Antibody variants against a DUF7344 domain-containing protein from Natronoarchaeum

Target sequence: MIPAHDILDALAHGRRRNVCEVVAAAEREFLPLEEVSERVASRDHDGADPQTVRVELHHVHLPKLDDAGLLEYDHELNTVRYESDPVVESIADGAEPLEAARALTDAE

Starting heavy (HC) and light (LC) variable domains, each numbered sequentially: VH: EVHLLESGGNLVQPGGSLRLSCAASGFSLSDYSSSWVRQAPGKGLEWVSGVTRRMSRKDYADAVKGRFTITRDNSKNTLYLQMNSLRAEDTAIYYCAKREELRKGLTMDSWGQGTLVTVSS VL: DIQMTQSPSSLSASVGDRVTITCQASQDISIYLAWYQQKPGKAPELRIYDASNLHTGVPSRFSGSGSGTDFTFTISSLQPEDIATYYCQQSYTNKYTFGPGTKVDIK

Predicted starting complex, target first:
């Protein structure tokens, strides 16, 4: 079980929450970094450049989500593995980070 | 040397139930996603169900959703397909297959030899 | 769900002939398409993954191409051991879908 503060930290950044939405919606176990970056960039209101998003996801956001146990990120293959996670699915359904962390506890 | 062996195929009446088993050797089922694929006599391949390596996600073809359940027993390294409310159109050879890890395109690279399920009065 | 179609449904060709099979997806699946060979009475075997990559040990006479919705599988010089039914399969989503198959015979 992942401590609630680790989940809240992982979900503190909007780009990480956008990743959750992307992987939950894809219905695919594996997504290449390029594809995740394009979909996250398209969700940003600022019209973020997919290449800038890609750099941030690779170095910061995907490692943080991996460390929190919400997905797996392979640095060498630049690929996200996602099998379904109650916290991620809750965020994708519109829950606040605290509510998503609580959904994992209640789902037990 | 990856090996998959299906068993449990039998003759059953419509409305009956059957559980198929797939014993894996040479690899751990908990490291890979796995699928059941069927083939009716003289027909093409039809994907039936799949489960991810951690079993946190299971998917079913619409034709079997609500009637079939995929499960796995890691201590026995065995995949199962529980089939309930069987119909004549479920008659097929049922294969289990291991999905290749990410680096080889997420395809079913190893298949068992199949087990025959016949649903008939 | 993603529907897959194949053409032709069957063909006969001579040893040494070039054989081409096409596959079409009902939506864009990028390159996430596989080709399987199934010989009579046997389980299917993977031949091509990610539209164009040969699976380990597959002879170089087999090739694949395409992206998006339209894909092609080619045997450059048909051999007797290539008698089989060939299936395409999308691997884009977790709910895989196979094409109906193409039966390849030798005259």
């Amino acid at each position: 079980m992942i401590p609630a503060h680790d989940i809240l930290d992982a979900l503190a950044h909007g780009r990480r929450r956008n990743v959750c939405e992307v992987v939950a919606a894809a219905e695919r176990e594996f997504l290449p970094l390029e594809e995740v970056s394009e979909r996250v960039a398209s969700r940003d209101h600022d019209g973020a450049d997919p290449q800038t998003v890609r750099v941030e996801l690779h170095h910061v956001h995907l490692p943080k989500l991996d460390d929190a146990g919400l997905l797996e990120y392979d640095h060498e293959l630049n690929t996200v593995r996602y099998e379904s996670d109650p916290v991620v699915e809750s965020i994708a359904d519109g829950a606040e980070p605290l509510e998503a962390a609580r959904a994992l506890t209640d789902a037990e | 040397e990856v090996h998959l062996l299906e068993s449990g195929g039998n003759l059953v009446q419509p409305g009956g139930s059957l559980r198929l088993s797939c014993a894996a050797s040479g690899f751990s089922l908990s490291d890979y996603s796995s699928s059941w694929v069927r083939q009716a006599p003289g027909k093409g391949l039809e994907w039936v169900s799949g489960v991810t390596r951690r079993m946190s996600r299971k998917d079913y073809a619409d034709a079997v959703k609500g009637r079939f359940t995929i499960t796995r027993d890691n201590s026995k390294n065995t995949l199962y397909l529980q089939m309930n409310s069987l119909r004549a159109e479920d008659t097929a050879i049922y294969y289990c297959a291991k999905r290749e890890e990410l680096r080889k395109g997420l395809t079913m690279d190893s298949w068992g030899q199949g087990t025959l399920v016949t649903v008939s009065s | 769900d993603i529907q897959m179609t194949q053409s032709p449904s069957s063909l006969s060709a001579s040893v040494g002939d070039r054989v081409t099979i096409t596959c079409q997806a009902s939506q864009d699946i990028s390159i996430y398409l596989a080709w399987y060979q199934q010989k009579p009475g046997k389980a299917p075997e993977l031949r091509i993954y990610d539209a164009s990559n040969l699976h380990t040990g597959v002879p170089s006479r087999f090739s694949g191409s395409g992206s998006g919705t339209d894909f092609t599988f080619t045997i450059s010089s048909l051999q007797p051991e290539d008698i089989a039914t060939y299936y395409c399969q999308q691997s884009y989503t977790n709910k895989y879908t196979f094409g109906p198959g193409t039966k390849v015979d030798i005259k």

Every structure and outcome here is a prediction, and none comes from measurement.

1. What do HC p.Arg53Ile and LC p.Ser30Leu do, when HC Arg53 forms salt bridges with target Glu72 and Glu83 and lies against target Arg81, while LC Ser30 has no steady partner? The step is computed to be unfavorable. HC Ile53 offers only a backbone hydrogen bond to target Glu83, and LC Leu30 grazes target Glu35, probably too little to replace the bridges.

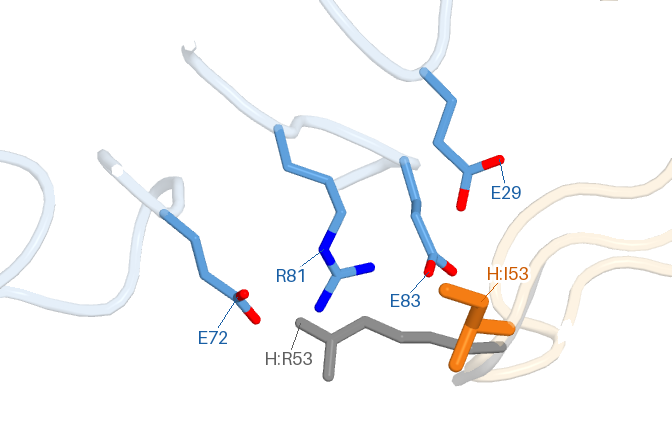
HC p.Arg53Ile near target Glu72, Arg81 and Glu83, with the old side chain gray, the new orange and the target blue. Here and below, any dashes link polar atoms that lie close in one sampled model; only those that persist from model to model count as bonds in the text.

2. What if HC p.Arg53Ile comes instead with HC p.Met55Gly, at a residue that only brushes target Glu83? The computed effect is neutral, and the starting design remains the current lead. HC Ile53 now rests on target Phe30 and hydrogen-bonds through its backbone to target Glu29 and Glu83, which may offset the lost bridges.

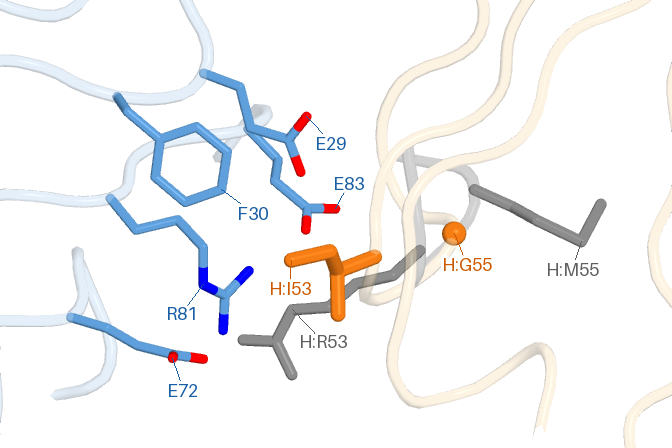
HC p.Arg53Ile and p.Met55Gly near target Glu29, Phe30 and Glu83.

3. Can HC p.Arg99Trp and p.Arg103Leu replace arginines that pair with target Glu29 and Asp74, respectively? These swaps are computed to be unfavorable. HC Trp99 finds no steady partner, HC Leu103 keeps only the contact with target Leu77, and HC Leu102 loses its packing. The added nonpolar surface apparently finds little to cover.

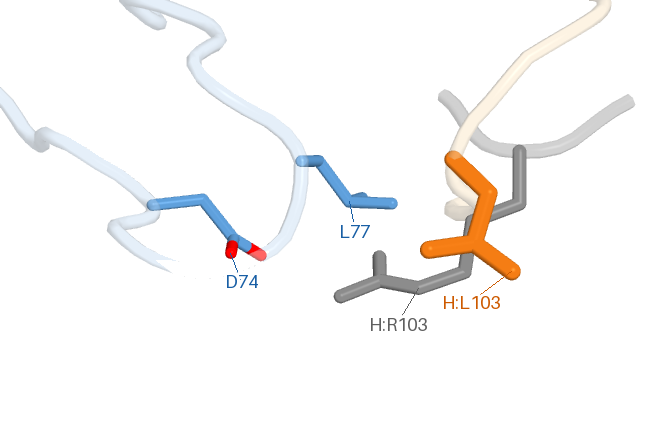
HC p.Arg103Leu near target Asp74 and Leu77.

4. How do HC p.Thr52Ile and LC p.Tyr92Gly fare, where the threonine hydrogen-bonds to target Glu83 and the tyrosine to target Arg28 and Arg39? They are computed to be strongly unfavorable, leaving no reliable binding arrangement. Each removes a hydroxyl, so lost hydrogen bonds are a plausible cause.

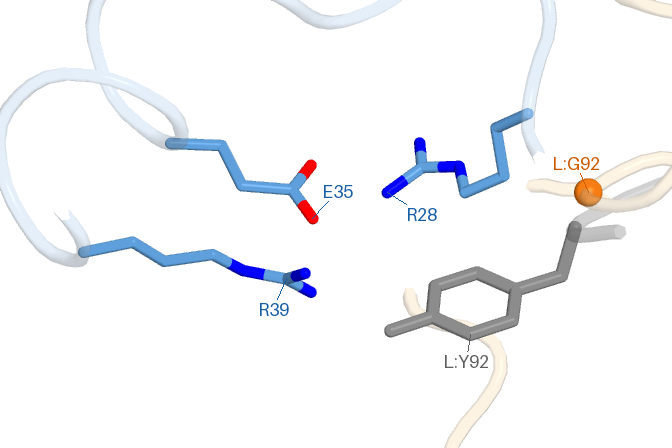
LC p.Tyr92Gly, overlaid on the earlier pose, near target Arg28 and Arg39.

5. What follows from HC p.Asp31Trp and LC p.Tyr32Leu, when the aspartate just reaches target Arg81 and the tyrosine skims target Arg28, Pro32 and Glu35? The outcome is computed to be sharply unfavorable, and the antibody cannot be placed with confidence. Such faint contacts do not explain the size of the loss.

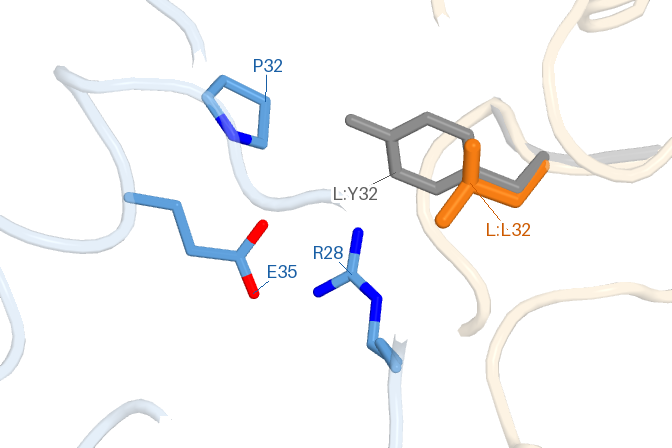
LC p.Tyr32Leu, overlaid on the earlier pose, near target Arg28, Pro32 and Glu35.

6. How about HC p.Arg54Tyr, at a salt bridge to target Glu83, with LC p.Tyr32Trp at that lightly touching tyrosine? This too is computed to be strongly unfavorable, with no dependable pose. Losing a positive charge beside a glutamate may matter, as may the larger LC ring.

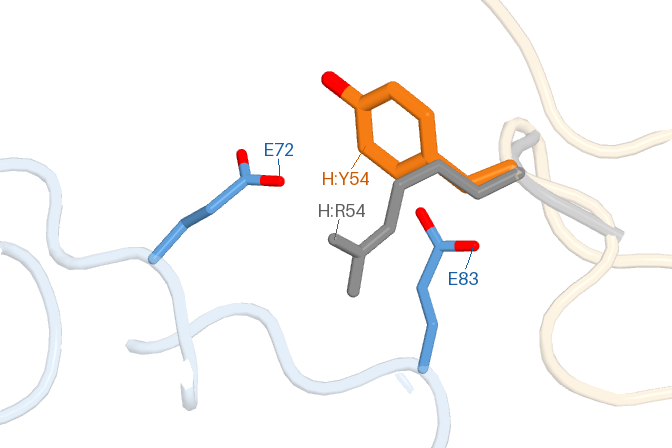
HC p.Arg54Tyr, overlaid on the earlier pose, near target Glu72 and Glu83.

7. What comes of HC p.Ser56Lys and p.Lys104Tyr, where the serine hydrogen-bonds to the backbone of target Ser84 and the lysine has no steady contact? The pair is computed to be favorable and becomes the current lead. HC Tyr104 lies against target Pro32, while HC Lys56 packs against target Glu83 and bonds to it through the backbone, as HC Met55 now also does. Aromatic rings stack well on proline, so both sites may contribute.

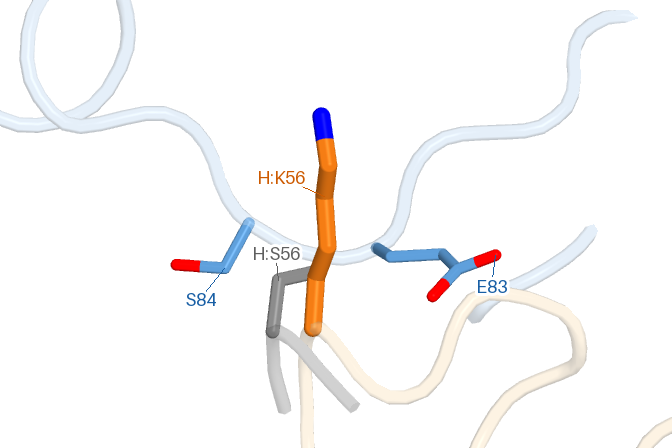
HC p.Ser56Lys near target Glu83 and Ser84.

8. How does the current lead take HC p.Thr52Asp, p.Arg54Lys and p.Arg57Asn with LC p.Tyr92Arg, at residues engaging target Glu83, Glu72, Glu27 and Arg39, respectively? The set is computed to be severely unfavorable, and no trustworthy pose emerges. Repulsion is a possible reason, since it puts an acid by target Glu83 and an arginine by target Arg39, besides removing the charge facing target Glu27.

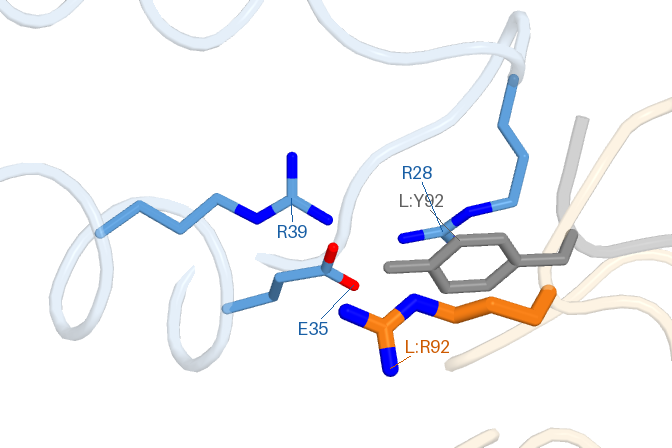
LC p.Tyr92Arg near target Arg28, Glu35 and Arg39.

9. What happens with HC p.Arg99Lys, at the bridge to target Glu29, and LC p.Tyr92Lys, at the hydrogen bonds to target Arg28 and Arg39? The step is computed to be about neutral and is not kept. HC Lys99 loses the bridge, while LC Lys92 retains the backbone bond to target Arg28 despite sitting near the like-charged target Arg39. Neither original side chain seems essential, and repulsion here is unlikely to explain step 8 alone.

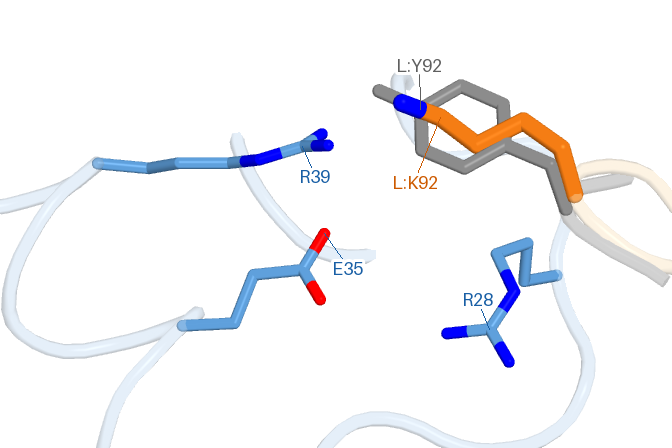
LC p.Tyr92Lys near target Arg28, Glu35 and Arg39.

10. What if HC p.Tyr104Lys restores lysine where the ring meets target Pro32, while LC p.Lys95Pro changes a residue with no steady contact? The result is computed to be unfavorable. Neither new residue holds the target, and backbone bonds from HC Arg53 and Met55 vanish. This suggests the ring is useful, though the proline could share the blame.

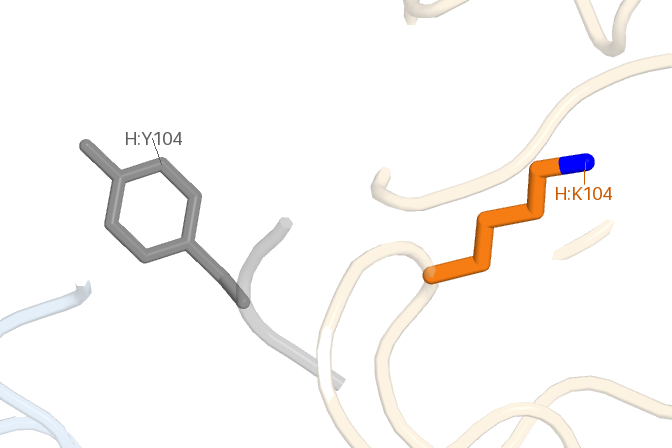
HC p.Tyr104Lys, with the old binder overlaid on the new pose.

11. Consider HC p.Arg53Asn and p.Leu106Tyr with LC p.Tyr92Ser and p.Thr93Asp: what happens when residues touching target Glu72, Phe30, Arg39 and, faintly, Glu27 change together? The combination is computed to be strongly unfavorable, with no credible placement. Crowding at target Phe30 or a new acid near target Glu27 could be responsible.

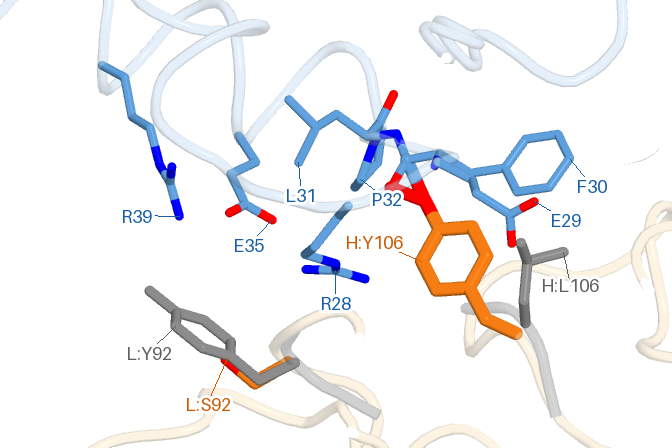
HC p.Leu106Tyr and LC p.Tyr92Ser near target Arg28, Glu29, Phe30 and Arg39.

12. How does HC p.Arg53Ile, removing the bridge to target Glu72, combine with HC p.Glu101Leu, at a residue that bridges to target Arg81 and touches target Phe30? Together they are computed to be favorable, giving a new current lead. Both new side chains pack against target Phe30, and HC Ile53 also against target Arg81. Given steps 1 and 2, isoleucine seems to depend on its surroundings, here perhaps forming a nonpolar cluster with the leucine.

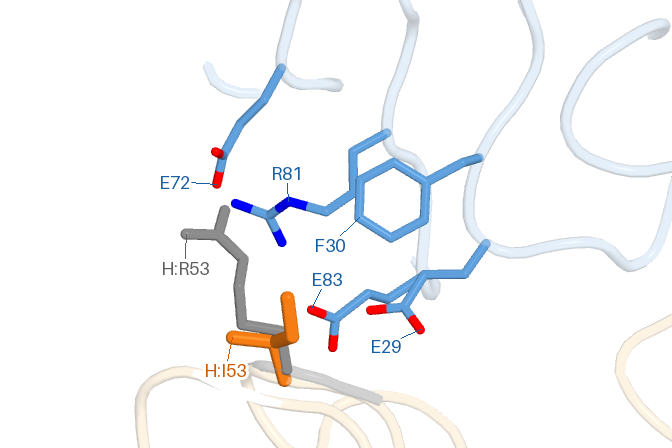
HC p.Arg53Ile near target Phe30, Glu72 and Arg81.

13. What about HC p.Ser33Gly, p.Ile53Gln and p.Lys56Arg with LC p.Tyr32Met, where the old residues contact target Glu29, Phe30, Glu83 and Glu35, respectively? The swaps are computed to be unfavorable. HC Gln53 hydrogen-bonds to target Arg81 but leaves target Phe30, and HC Arg56 keeps its backbone bond but loses its packing. HC Gly33 and LC Met32 give up hydrogen bonds, so several losses probably outweigh the gains.

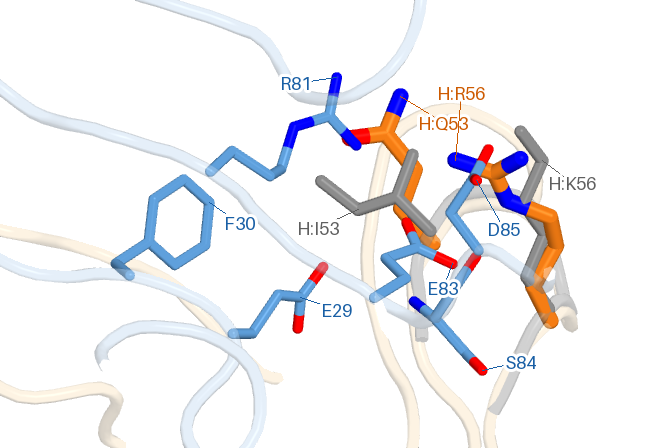
HC p.Ile53Gln and p.Lys56Arg near target Phe30, Arg81 and Glu83.

14. How do HC p.Thr52Ser and p.Ile53Trp alter a stretch where the threonine touches target Glu29 and Glu83 and the isoleucine target Glu29, Phe30 and Arg81? Their effect is computed to be strongly unfavorable. HC Ser52 still bonds to target Glu83 and HC Trp53 lies on target Arg81 and Glu83, but both leave target Glu29, and the packing on target Phe30 goes. The bulky ring may displace the loop.

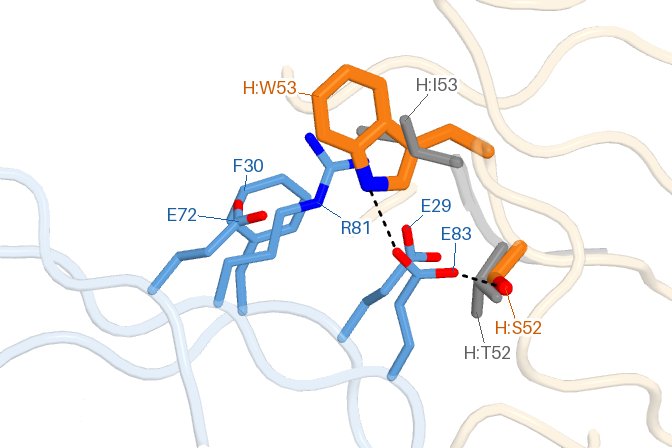
HC p.Thr52Ser and p.Ile53Trp near target Glu29, Phe30, Arg81 and Glu83.

15. What results from HC p.Arg99Leu, p.Arg103Gly and p.Leu106Asn with LC p.Ser91Pro? HC Leu106 packs against target Glu29 and Phe30, HC Arg99 and LC Ser91 merely graze target Glu29 and Arg28, and HC Arg103 has no steady partner. The set is computed to be favorable and becomes the current lead. HC Asn106 still touches target Phe30, but no new contact explains the gain. Shedding underused charges or reshaping the loops might.

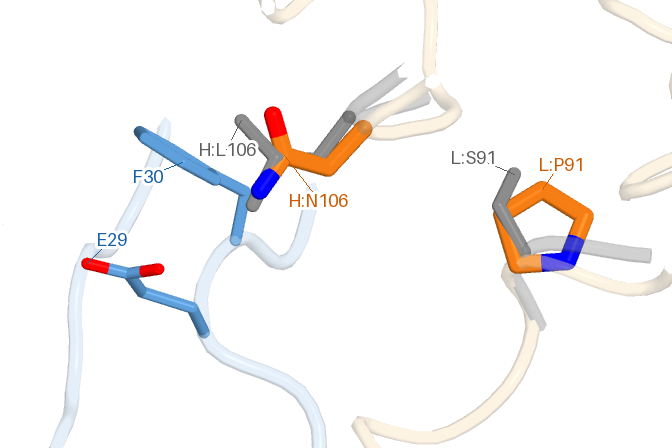
HC p.Leu106Asn and LC p.Ser91Pro near target Glu29 and Phe30.

16. What is the effect of HC p.Ser33Ala, at the hydrogen bond to target Glu29, with HC p.Leu101Phe, at the contact with target Phe30? This step is computed to be unfavorable. HC Phe101 additionally reaches target Thr79 and HC Asn106 bonds to target Glu29, which HC Ala33 only brushes. As in step 13, the missing serine hydroxyl is a likely cost.

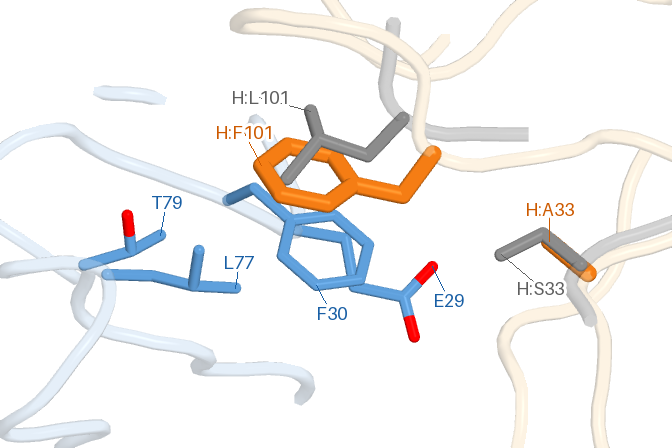
HC p.Ser33Ala and p.Leu101Phe near target Glu29, Phe30 and Thr79.

17. How do HC p.Thr52His, p.Lys56Asn and p.Tyr104Phe fare with LC p.Thr93Tyr, when the first two old residues hydrogen-bond to target Glu83, the third covers target Pro32 and the fourth skims target Ala26 to Arg28? They are computed to be strongly unfavorable. Packing at these positions survives, but both hydrogen bonds disappear, as does the bridge from HC Arg57 to target Glu27. Those polar losses probably drive the decline.

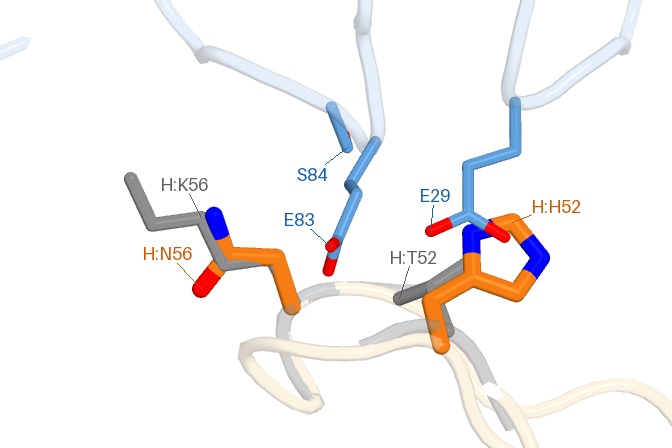
HC p.Thr52His and p.Lys56Asn near target Glu29, Glu83 and Ser84.

The best design combines steps 7, 12 and 15, and is computed to be far more favorable than the start, with a confidently modelled interface: VH: EVHLLESGGNLVQPGGSLRLSCAASGFSLSDYSSSWVRQAPGKGLEWVSGVTIRMKRKDYADAVKGRFTITRDNSKNTLYLQMNSLRAEDTAIYYCAKLELLGYGNTMDSWGQGTLVTVSS VL: DIQMTQSPSSLSASVGDRVTITCQASQDISIYLAWYQQKPGKAPELRIYDASNLHTGVPSRFSGSGSGTDFTFTISSLQPEDIATYYCQQPYTNKYTFGPGTKVDIK

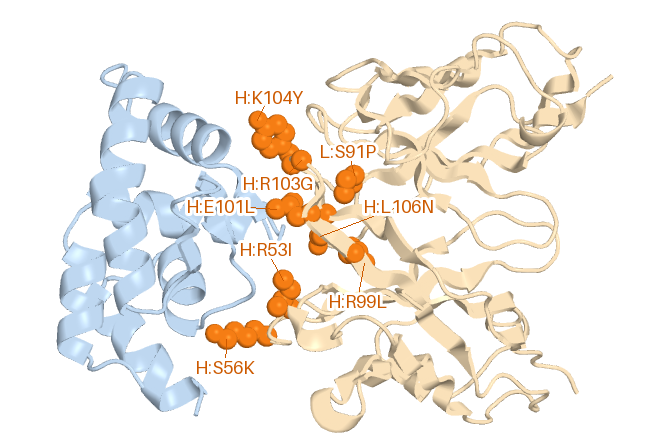
The final complex, with the target pale blue, the binder pale orange and changed side chains as orange spheres.

The predictions favor a binder that meets this target's glutamates with hydrogen bonds and well-placed positive charges. The backbone of HC residues 53 to 56 bonds to target Glu83, helped by the hydroxyl of HC Thr52, while HC Ser33 holds target Glu29. HC Arg54 and Arg57 pair with target Glu72 and Glu27. In the light chain, LC Asn94 bonds to the target backbone at Glu27 and Glu29, and LC Tyr32 and Tyr92 flank target Arg28, though lysine is tolerated at LC 92.

Beside these polar contacts, the predictions favor medium-sized nonpolar side chains together at HC 53 and 101, near target Arg81 and Phe30, and an aromatic ring at HC 104 over target Pro32. They argue against replacing HC Ser33, HC Thr52, HC Arg54 or LC Tyr32, and against large rings at HC 53 or 101. Because every step combines swaps, each single-position preference remains an inference.